Client: The target is a YopX family protein from Bacteroides: MGKDINNEREIKFRAKAINDDFFKGEWVYGYYTKELWSGNLLGVITDGANDIPIQVETLGQFTGFCDKNVKEIYEYDIVRVYAKDGAFNIVVKWSNESMAFMACYVDGNQSPFSWFSNMLIFGLEVVGNVFDNPDLIIRNDNGDNTIRGKA

The starting minibinder is: DEIDAAREQLARVEERAARGPRSADEIAEDAAELQATNAQFNEKYREYTRLKKRGDDSEATKKLGEEAKIRYEIIRILEKRVQ

Structure prediction before any mutation:
């Protein structure tokens, strides 16, 4: 299952930049903070080179795990699970109630995401995220897309 | 003047992008230009954002933003060419 390069979870984030002339709503990666910009408190990701205002509702934390292709798995990723009984998609979300990253199933049920590191599975694959690929969660009637309020 | 230089660079990069396949030497030249343009963008964008954080909407700030925008577009083209 995925790990960072030092066998420690790197504390880092991603989000979509604001849709301006520069980063144009593209995904940016780095460290999250809040800053006053012209008197307005904005969410910002710093990547070491630049401070980039973001769409705070898209902010997600790195889970500490990589998929089978060594792609880092972030909060709000849609992950295909290849298990003995077939493949299915889950959404990775942080749960304050559970104090854990959760695998959110199409039927609305949840289980700790960490179970996939301790269970016999044939792999995980990031196939998209809820912001770019809402169609990949078509039958998530009980799930909501409310990711706001984390910032 | 810096804006004019950036526009001239963009025009040259757009013309090169419209041409056919490229040699390994041309890819290396684009990679070097990408690195230099990233440094120019980072410099102008940092100054632009420093001023915008303070609410500065002066003509000088707008010119910094305009140059940074052009440099960013060049970066996007060059990134595709070196991939």
């Amino acid at each position: 299952m995925g790990k960072d390069i030092n066998n420690e979870r790197e504390i880092k984030f991603r989000a979509k930049a604001i849709n301006d002339d520069f980063f144009k709503g593209e995904w940016v990666y780095g460290y999250y903070t809040k800053e006053l910009w012209s008197g307005n408190l904005l969410g910002v990701i710093t990547d070491g080179a630049n401070d980039i205002p973001i769409q705070v509702e898209t902010l997600g934390q790195f889970t500490g795990f990589c998929d089978k292709n060594v792609k880092e798995i972030y909060e709000y990723d849609i992950v295909r699970v290849y298990a003995k009984d077939g493949a299915f998609n889950i959404v990775v979300k942080w749960s304050n109630e559970s104090m854990a990253f959760m695998a959110c199933y199409v039927d609305g049920n949840q289980s700790p995401f960490s179970w996939f590191s301790n269970m016999l599975i044939f792999g995980l694959e990031v196939v998209g995220n809820v912001f770019d690929n809402p169609d990949l969660i078509i039958r998530n009637d009980n799930g909501d897309n409310t990711i706001r309020g984390k910032a | 003047d810096e804006i004019d230089a950036a526009r001239e660079q963009l025009a040259r990069v757009e013309e090169r992008a419209a041409r056919g396949p490229r040699s390994a030497d041309e890819i290396a030249e684009d990679a070097a230009e990408l690195q230099a343009t990233n440094a120019q963008f980072n410099e102008k964008y940092r100054e632009y954002t420093r001023l915008k954080k303070r609410g500065d909407d002066s003509e000088a700030t707008k010119k910094l933003g305009e140059e940074a925008k052009i440099r960013y577009e060049i970066i996007r083209i060059l990134e595709k060419r070196v991939q």

Consultant: All structures and binding outcomes here are computed rather than measured.

Client: In the first trial, is p.Ala68Val+p.Tyr72His predicted to bind more strongly?

Consultant: No, more weakly. In helix 3, binder Ala68 packs on target Phe22, while binder Tyr72 lies against target Phe22 and Phe23 and hydrogen-bonds to Glu26. The variant has no reliable placement. Valine may crowd the site, or histidine may cover the rings poorly.

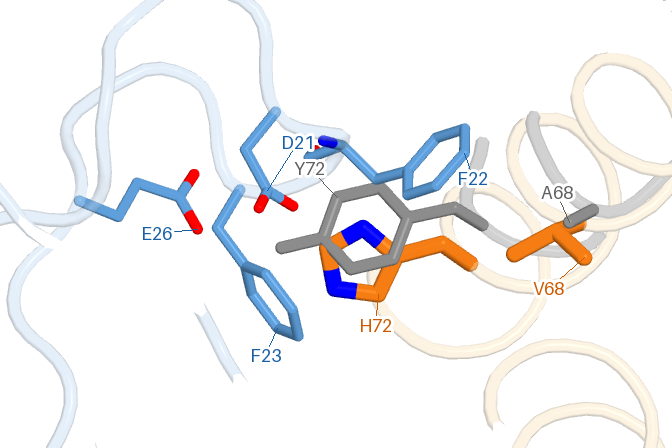
p.Ala68Val+p.Tyr72His near target Phe22, Phe23 and Glu26, with old side chains gray, new ones orange and target residues blue. Here and below, any dashes link polar atoms that lie close in one sampled model; the text counts only contacts that most of the models share.

Client: How would you classify the predicted effect of p.Lys53Met+p.Lys69Asn on affinity?

Consultant: Strongly detrimental, and the binding pose is uncertain. Binder Lys53, in helix 2, forms salt bridges with target Glu35 and Asp51, packs on Trp37 and makes a backbone hydrogen bond with Ser38. Binder Lys69 touches target Asp21. Both positive charges disappear from beside acidic residues, a plausible cause.

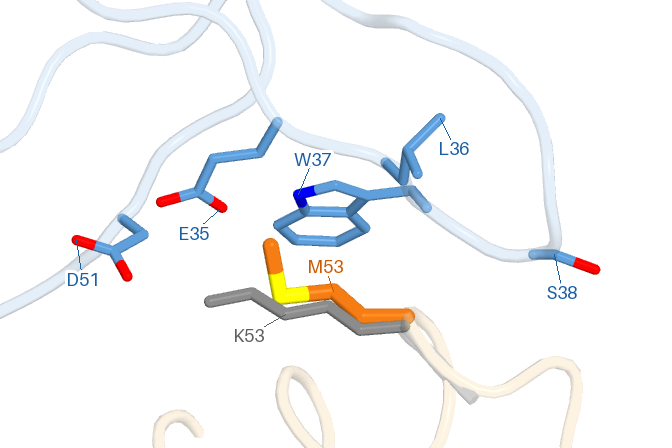
p.Lys53Met, overlaid on the parent pose, near target Glu35, Trp37 and Asp51.

Client: Is p.Phe41His+p.Thr49Tyr expected to improve on the parent sequence?

Consultant: No, it is a large step backward. In helix 2, binder Phe41 rests on target Phe22 and Phe23, and binder Thr49 on target Trp37. The variant cannot be placed with confidence. Histidine may be too polar for those rings, or tyrosine too bulky beside the tryptophan.

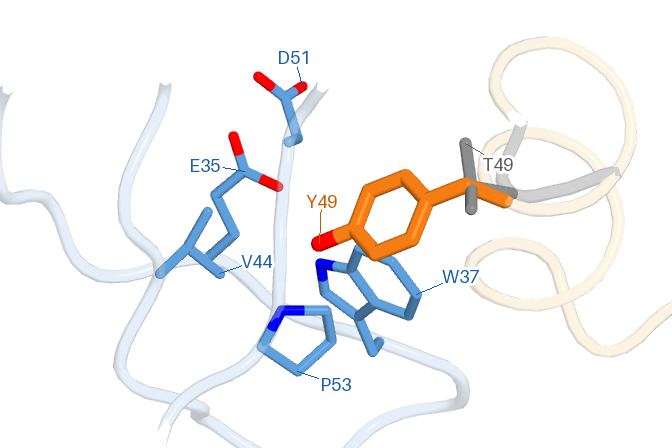
p.Thr49Tyr, overlaid on the parent pose, near target Glu35, Trp37 and Asp51.

Client: Verdict on p.Lys62Gln+p.Tyr72Arg?

Consultant: Highly beneficial in the predictions, so it becomes the parent sequence. Binder Arg72 still packs on target Phe22 and Phe23, hydrogen-bonds to the Phe22 backbone, and replaces tyrosine's hydrogen bond to Glu26 with a salt bridge. Binder Arg76 also gains a hydrogen bond to that backbone and contact with target Lys24. Binder position 62 has no lasting contact either way. Arginine, which can lie along rings while pairing with an acid, is the likelier cause, though it is not tried alone.

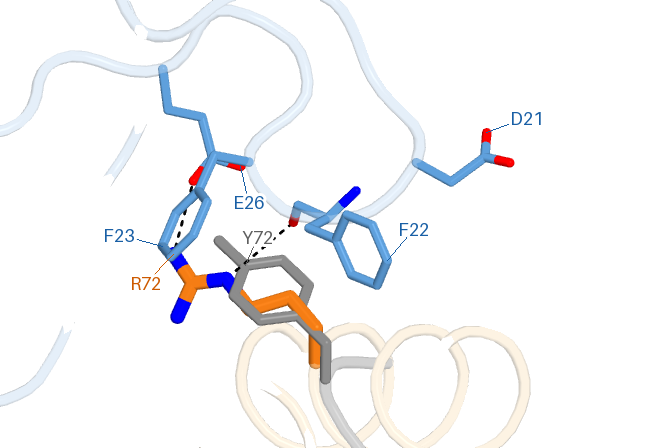
p.Tyr72Arg beside target Phe22, Phe23 and Glu26.

Client: Which label fits p.Arg46Lys+p.Arg72Gln: beneficial, detrimental or neutral?

Consultant: Detrimental, by a wide predicted margin. Binder Arg46 hydrogen-bonds to the backbone of target Ala49, whereas lysine only grazes Ala49 and Asn50. Binder Gln72 keeps the bond to the target Phe22 backbone but loses the ring packing and the Glu26 salt bridge. A new salt bridge from binder Lys69 to target Asp21 apparently cannot compensate.

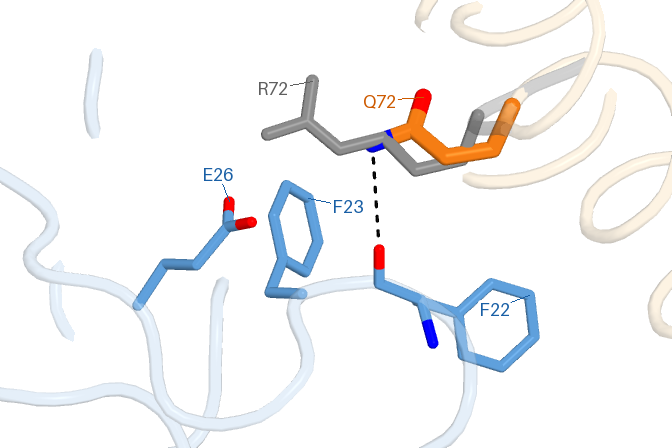
p.Arg72Gln beside target Phe22, Phe23 and Glu26.

Client: Is p.Ala68Ser+p.Lys69Leu a stronger binder?

Consultant: No, it is predicted to be weaker. Binder position 68 still touches target Phe22, and position 69 still touches target Asp21 and Phe22, so the contacts don't explain the loss. Perhaps serine is too polar against a ring, or leucine a poor neighbor for an acid.

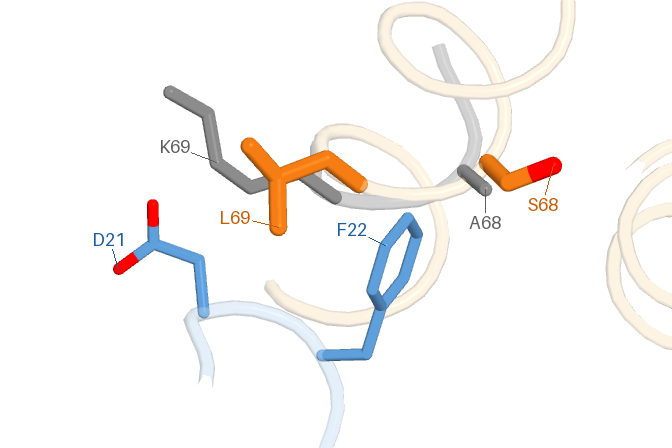
p.Ala68Ser+p.Lys69Leu beside target Asp21 and Phe22.

Client: Is p.Lys53Glu+p.Gly65Asp enhancing, neutral or detrimental?

Consultant: Severely detrimental to predicted affinity, with no dependable pose. Binder position 53 turns negative where lysine pairs with target Glu35 and Asp51, so repulsion is likely. Binder Gly65 in helix 3 only brushes target Phe22, and an aspartate near that ring could also hurt.

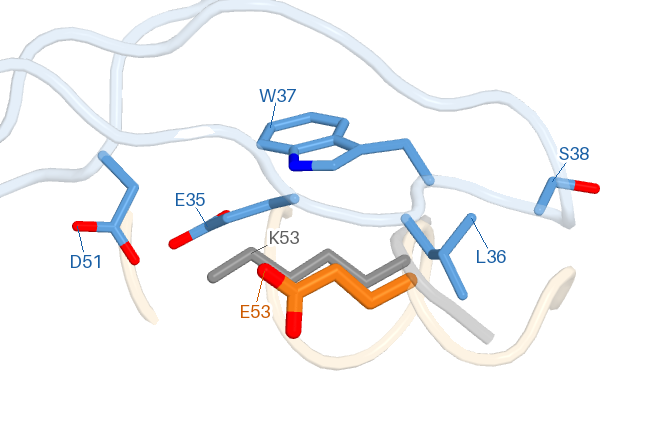
p.Lys53Glu, overlaid on the parent pose, near target Glu35, Trp37 and Asp51.

Client: Does p.Asn42Ser+p.Ile70Pro improve on the parent sequence?

Consultant: Yes, it is a predicted improvement, and both mutations carry forward. Binder Ser42 in helix 2 keeps asparagine's hydrogen bond to target Asn50, while binder position 70 has no steady contact before or after. Binder Lys69 gains a salt bridge with target Asp21, and binder Arg76 now packs on target Glu26. Proline usually disturbs a helix and might adjust helix 3, but the contacts don't show which mutation helps.

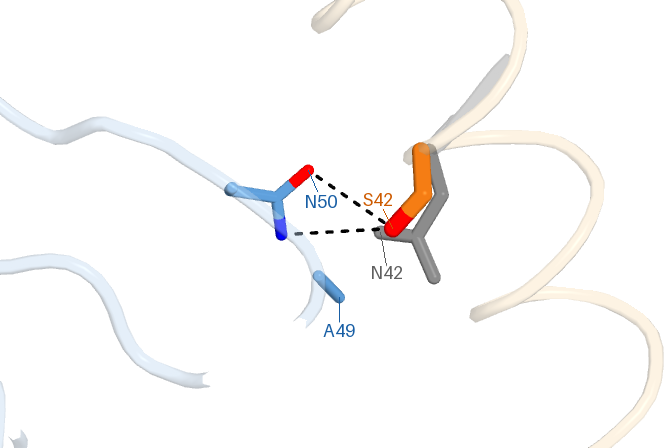
p.Asn42Ser beside target Ala49 and Asn50.

Client: And the verdict on p.Tyr45Ala+p.Lys53Gly?

Consultant: Predicted to be very detrimental, leaving the placement unresolved. Binder Tyr45 in helix 2 spans target Phe22, Phe23 and Asn50 and hydrogen-bonds to the Asp51 backbone. Alanine has no such reach, and glycine at binder position 53 has no side chain for salt bridges or packing. Either loss could be enough.

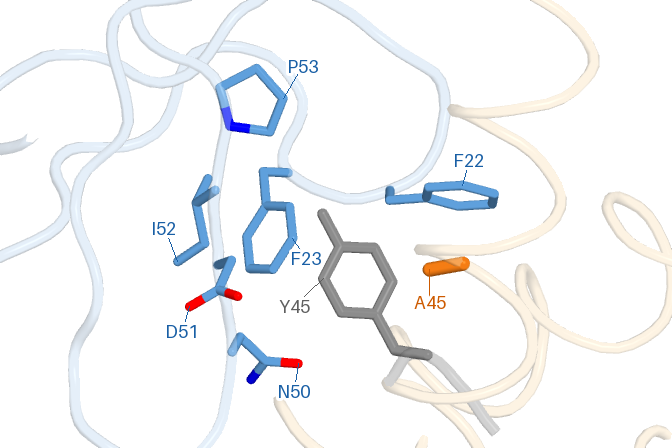
p.Tyr45Ala near target Phe22, Phe23, Asn50 and Asp51.

Client: Choose a label for p.Phe41Glu+p.Tyr48Phe.

Consultant: Detrimental, as computed. Binder Glu41 touches target Phe22 but no longer Phe23, while binder Phe48 packs on target Phe22 as tyrosine does. Binder Tyr45 loses its bond to the target Asp51 backbone, and binder Lys69 lets go of target Asp21. New packing on target Phe22, Trp37 and Ile52 seems insufficient, and a charge probably suits this aromatic patch poorly.

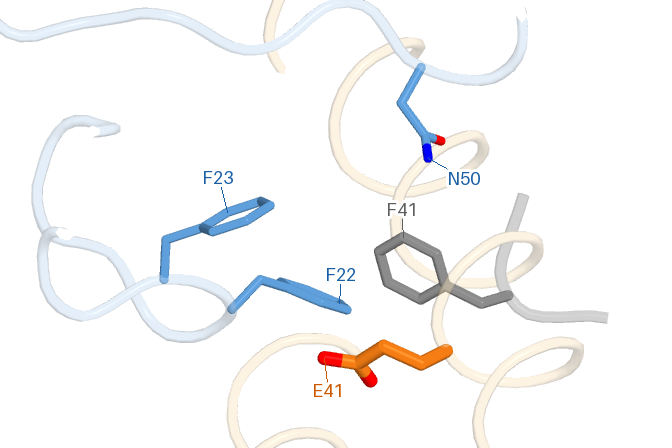
p.Phe41Glu near target Phe22, Phe23 and Asn50.

Client: Does p.Gly55Leu+p.Arg72Phe bind more strongly?

Consultant: No, predicted binding is far weaker, and no convincing pose emerges. Phenylalanine at binder position 72 could cover the target's rings, but cannot form arginine's salt bridge with target Glu26. Binder Gly55 skims target Ser38 from a loop, where leucine may restrict the turn.

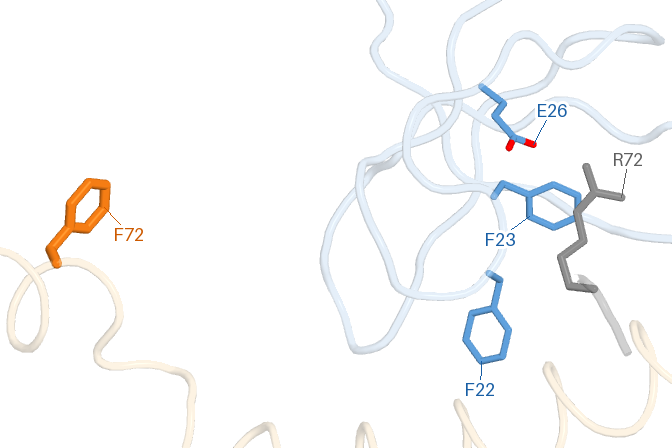
p.Arg72Phe, overlaid on the parent pose, near target Phe22, Phe23 and Glu26.

Client: How do you classify p.Arg46Phe+p.Arg72Glu?

Consultant: Heavily detrimental in the predictions, with the pose in doubt. Phenylalanine's side chain cannot supply the hydrogen bond that binder Arg46 gives the target Ala49 backbone. Glutamate at binder position 72 would presumably repel target Glu26, which arginine attracts.

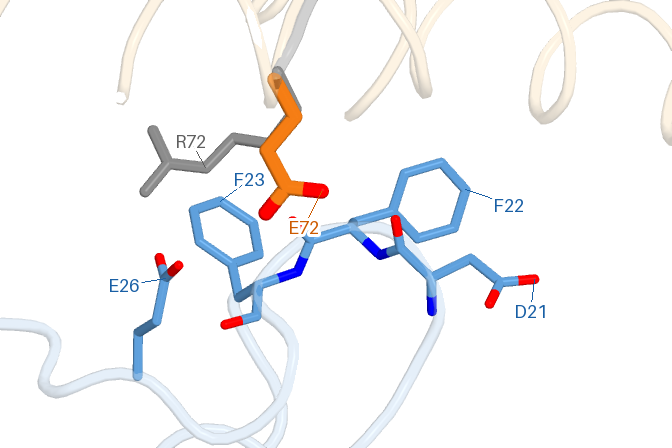
p.Arg72Glu, overlaid on the parent pose, near target Phe22, Phe23 and Glu26.

Client: Is p.Phe41Ser+p.Lys52Glu an advance on the parent sequence?

Consultant: No, a predicted step backward. Binder Ser41 loses phenylalanine's hold on target Phe22 and Phe23. Binder Glu52 hydrogen-bonds to target Trp37, where lysine only grazes Ser38. However, the bond from binder Ser42 to target Asn50 disappears, as does the salt bridge from binder Arg72 to target Glu26. These losses seem to outweigh the gain.

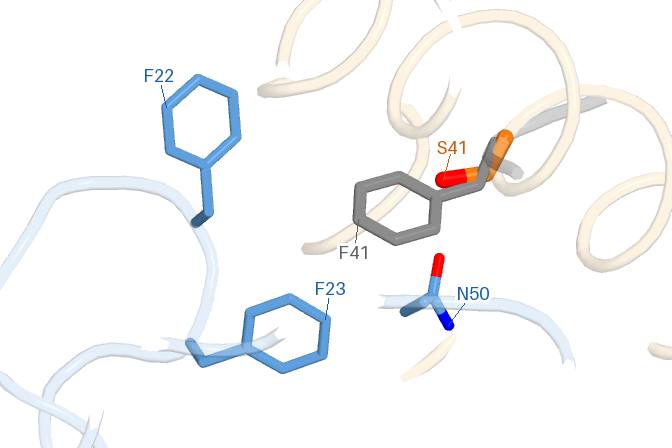
p.Phe41Ser near target Phe22, Phe23 and Asn50.

Client: Your verdict on p.Tyr45Leu+p.Thr49Val?

Consultant: Sharply detrimental to modelled binding. Binder Leu45 still packs on target Phe22, Phe23 and Asn50, but has no hydroxyl and loses the bond to the Asp51 backbone. Binder Val49 touches target Trp37 as threonine does, and binder Arg46 stops packing on target Ala49. This suggests that hydrophobic contact alone is not enough here.

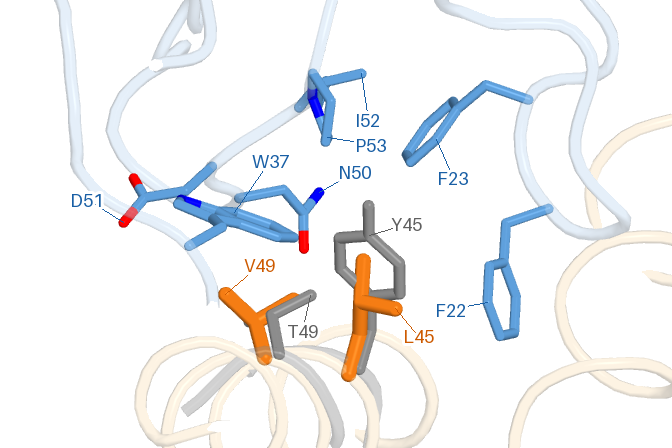
p.Tyr45Leu+p.Thr49Val near target Phe22, Phe23, Trp37, Asn50 and Asp51.

Client: Which label goes with p.Phe41Val+p.Ser42Arg?

Consultant: Detrimental, by prediction. Binder Arg42 keeps hydrogen bonding to target Asn50, packs on Phe23 and Asn50 and forms a salt bridge with Asp47. But binder Val41 scarcely reaches target Phe22, binder Tyr45 loses its bond to target Asp51, and binder Lys69 loses its salt bridge with target Asp21. The added contacts apparently cannot offset these losses.

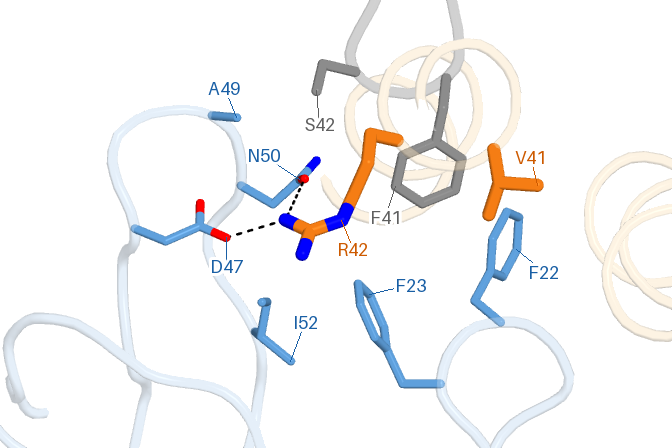
p.Phe41Val+p.Ser42Arg near target Phe22, Phe23, Asp47 and Asn50.

Client: Is p.Lys53Tyr+p.Arg72Phe the stronger binder?

Consultant: No, it is expected to be much weaker, and the pose shifts. Binder Tyr53 packs on target Leu42 and Pro53, abandoning lysine's partners. Binder Phe72 stays on target Phe22 and Phe23 without the Glu26 salt bridge. Helix 2 forms new contacts with target Ala49 and Asn50, but binder Tyr45 and Arg46 lose their bonds to the target backbone. The salt bridges probably help hold the binder in register.

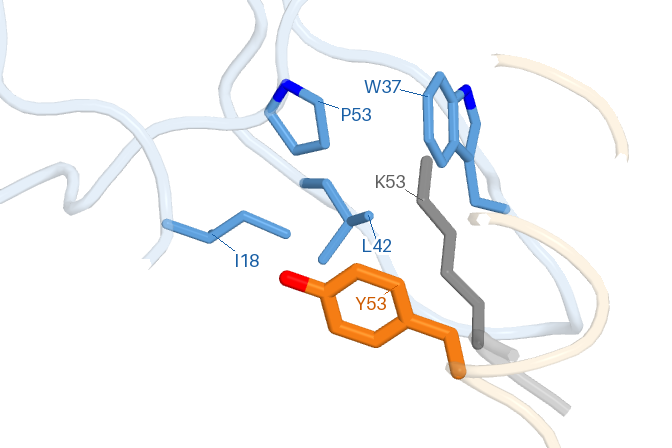
p.Lys53Tyr, with the parent overlaid on the new pose, near target Trp37, Leu42 and Pro53.

Client: Would p.Phe41Met+p.Arg76Leu improve on the parent sequence?

Consultant: No, it is a major predicted setback. Binder Met41 keeps target Phe23 but loses Phe22. Binder Arg76, despite the nearby positive charge of target Lys24, forms a salt bridge with target Glu26 and hydrogen-bonds to the Phe22 backbone. Leucine makes no lasting contact. Both helices thus lose some hold on target Phe22, and either mutation may contribute.

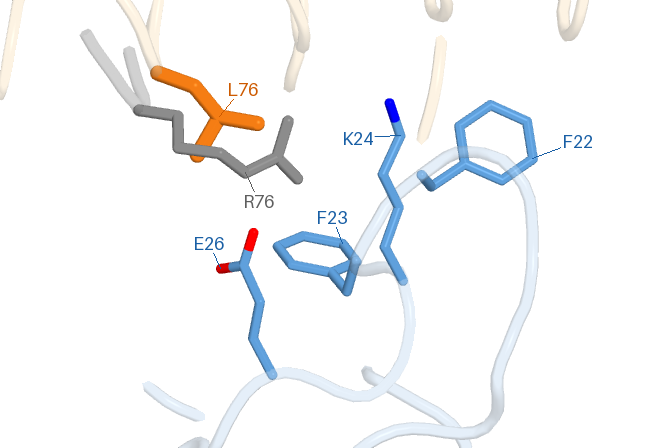
p.Arg76Leu near target Phe22, Lys24 and Glu26.

Client: Which design is best overall?

Consultant: p.Asn42Ser+p.Lys62Gln+p.Ile70Pro+p.Tyr72Arg, predicted to bind far better than the start, with a confidently modelled interface. Its sequence is: DEIDAAREQLARVEERAARGPRSADEIAEDAAELQATNAQFSEKYREYTRLKKRGDDSEATQKLGEEAKPRREIIRILEKRVQ

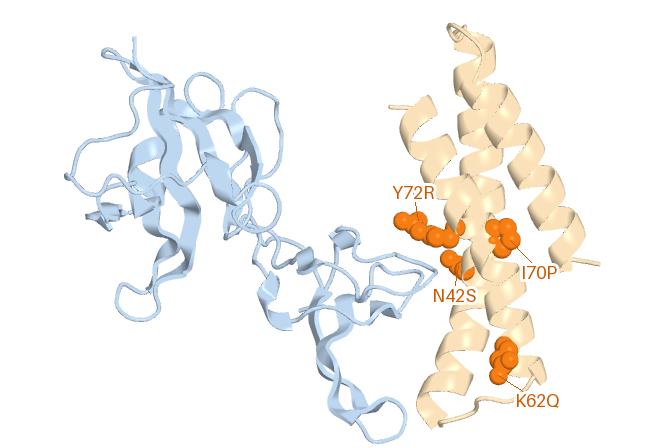
The final complex, with the target pale blue, the binder pale orange and side chains that differ from the start as orange spheres.

Client: What does this target want from a binder?

Consultant: Every trial pairs mutations, so individual roles are inferred. The predictions favor covering target Phe22 and Phe23 with aromatic binder residues Phe41, Tyr45 and Tyr48, plus a small Ala68. They also favor positive side chains facing the target's acids: binder Lys53 at Glu35 and Asp51, binder Lys69 at Asp21, and binder Arg72 and Arg76 at Glu26. Lys53 and Arg72 additionally pack on target rings, and a compact binder Thr49 sits against target Trp37. Hydrogen bonds from binder Ser42, Tyr45 and Arg46 secure the target loop and strand from Ala49 to Asp51.

The predictions disfavor neutralizing or reversing those positive charges, replacing binder Phe41 with smaller, polar or flexible side chains, and giving up the hydrogen bonds of binder Tyr45 and Arg46.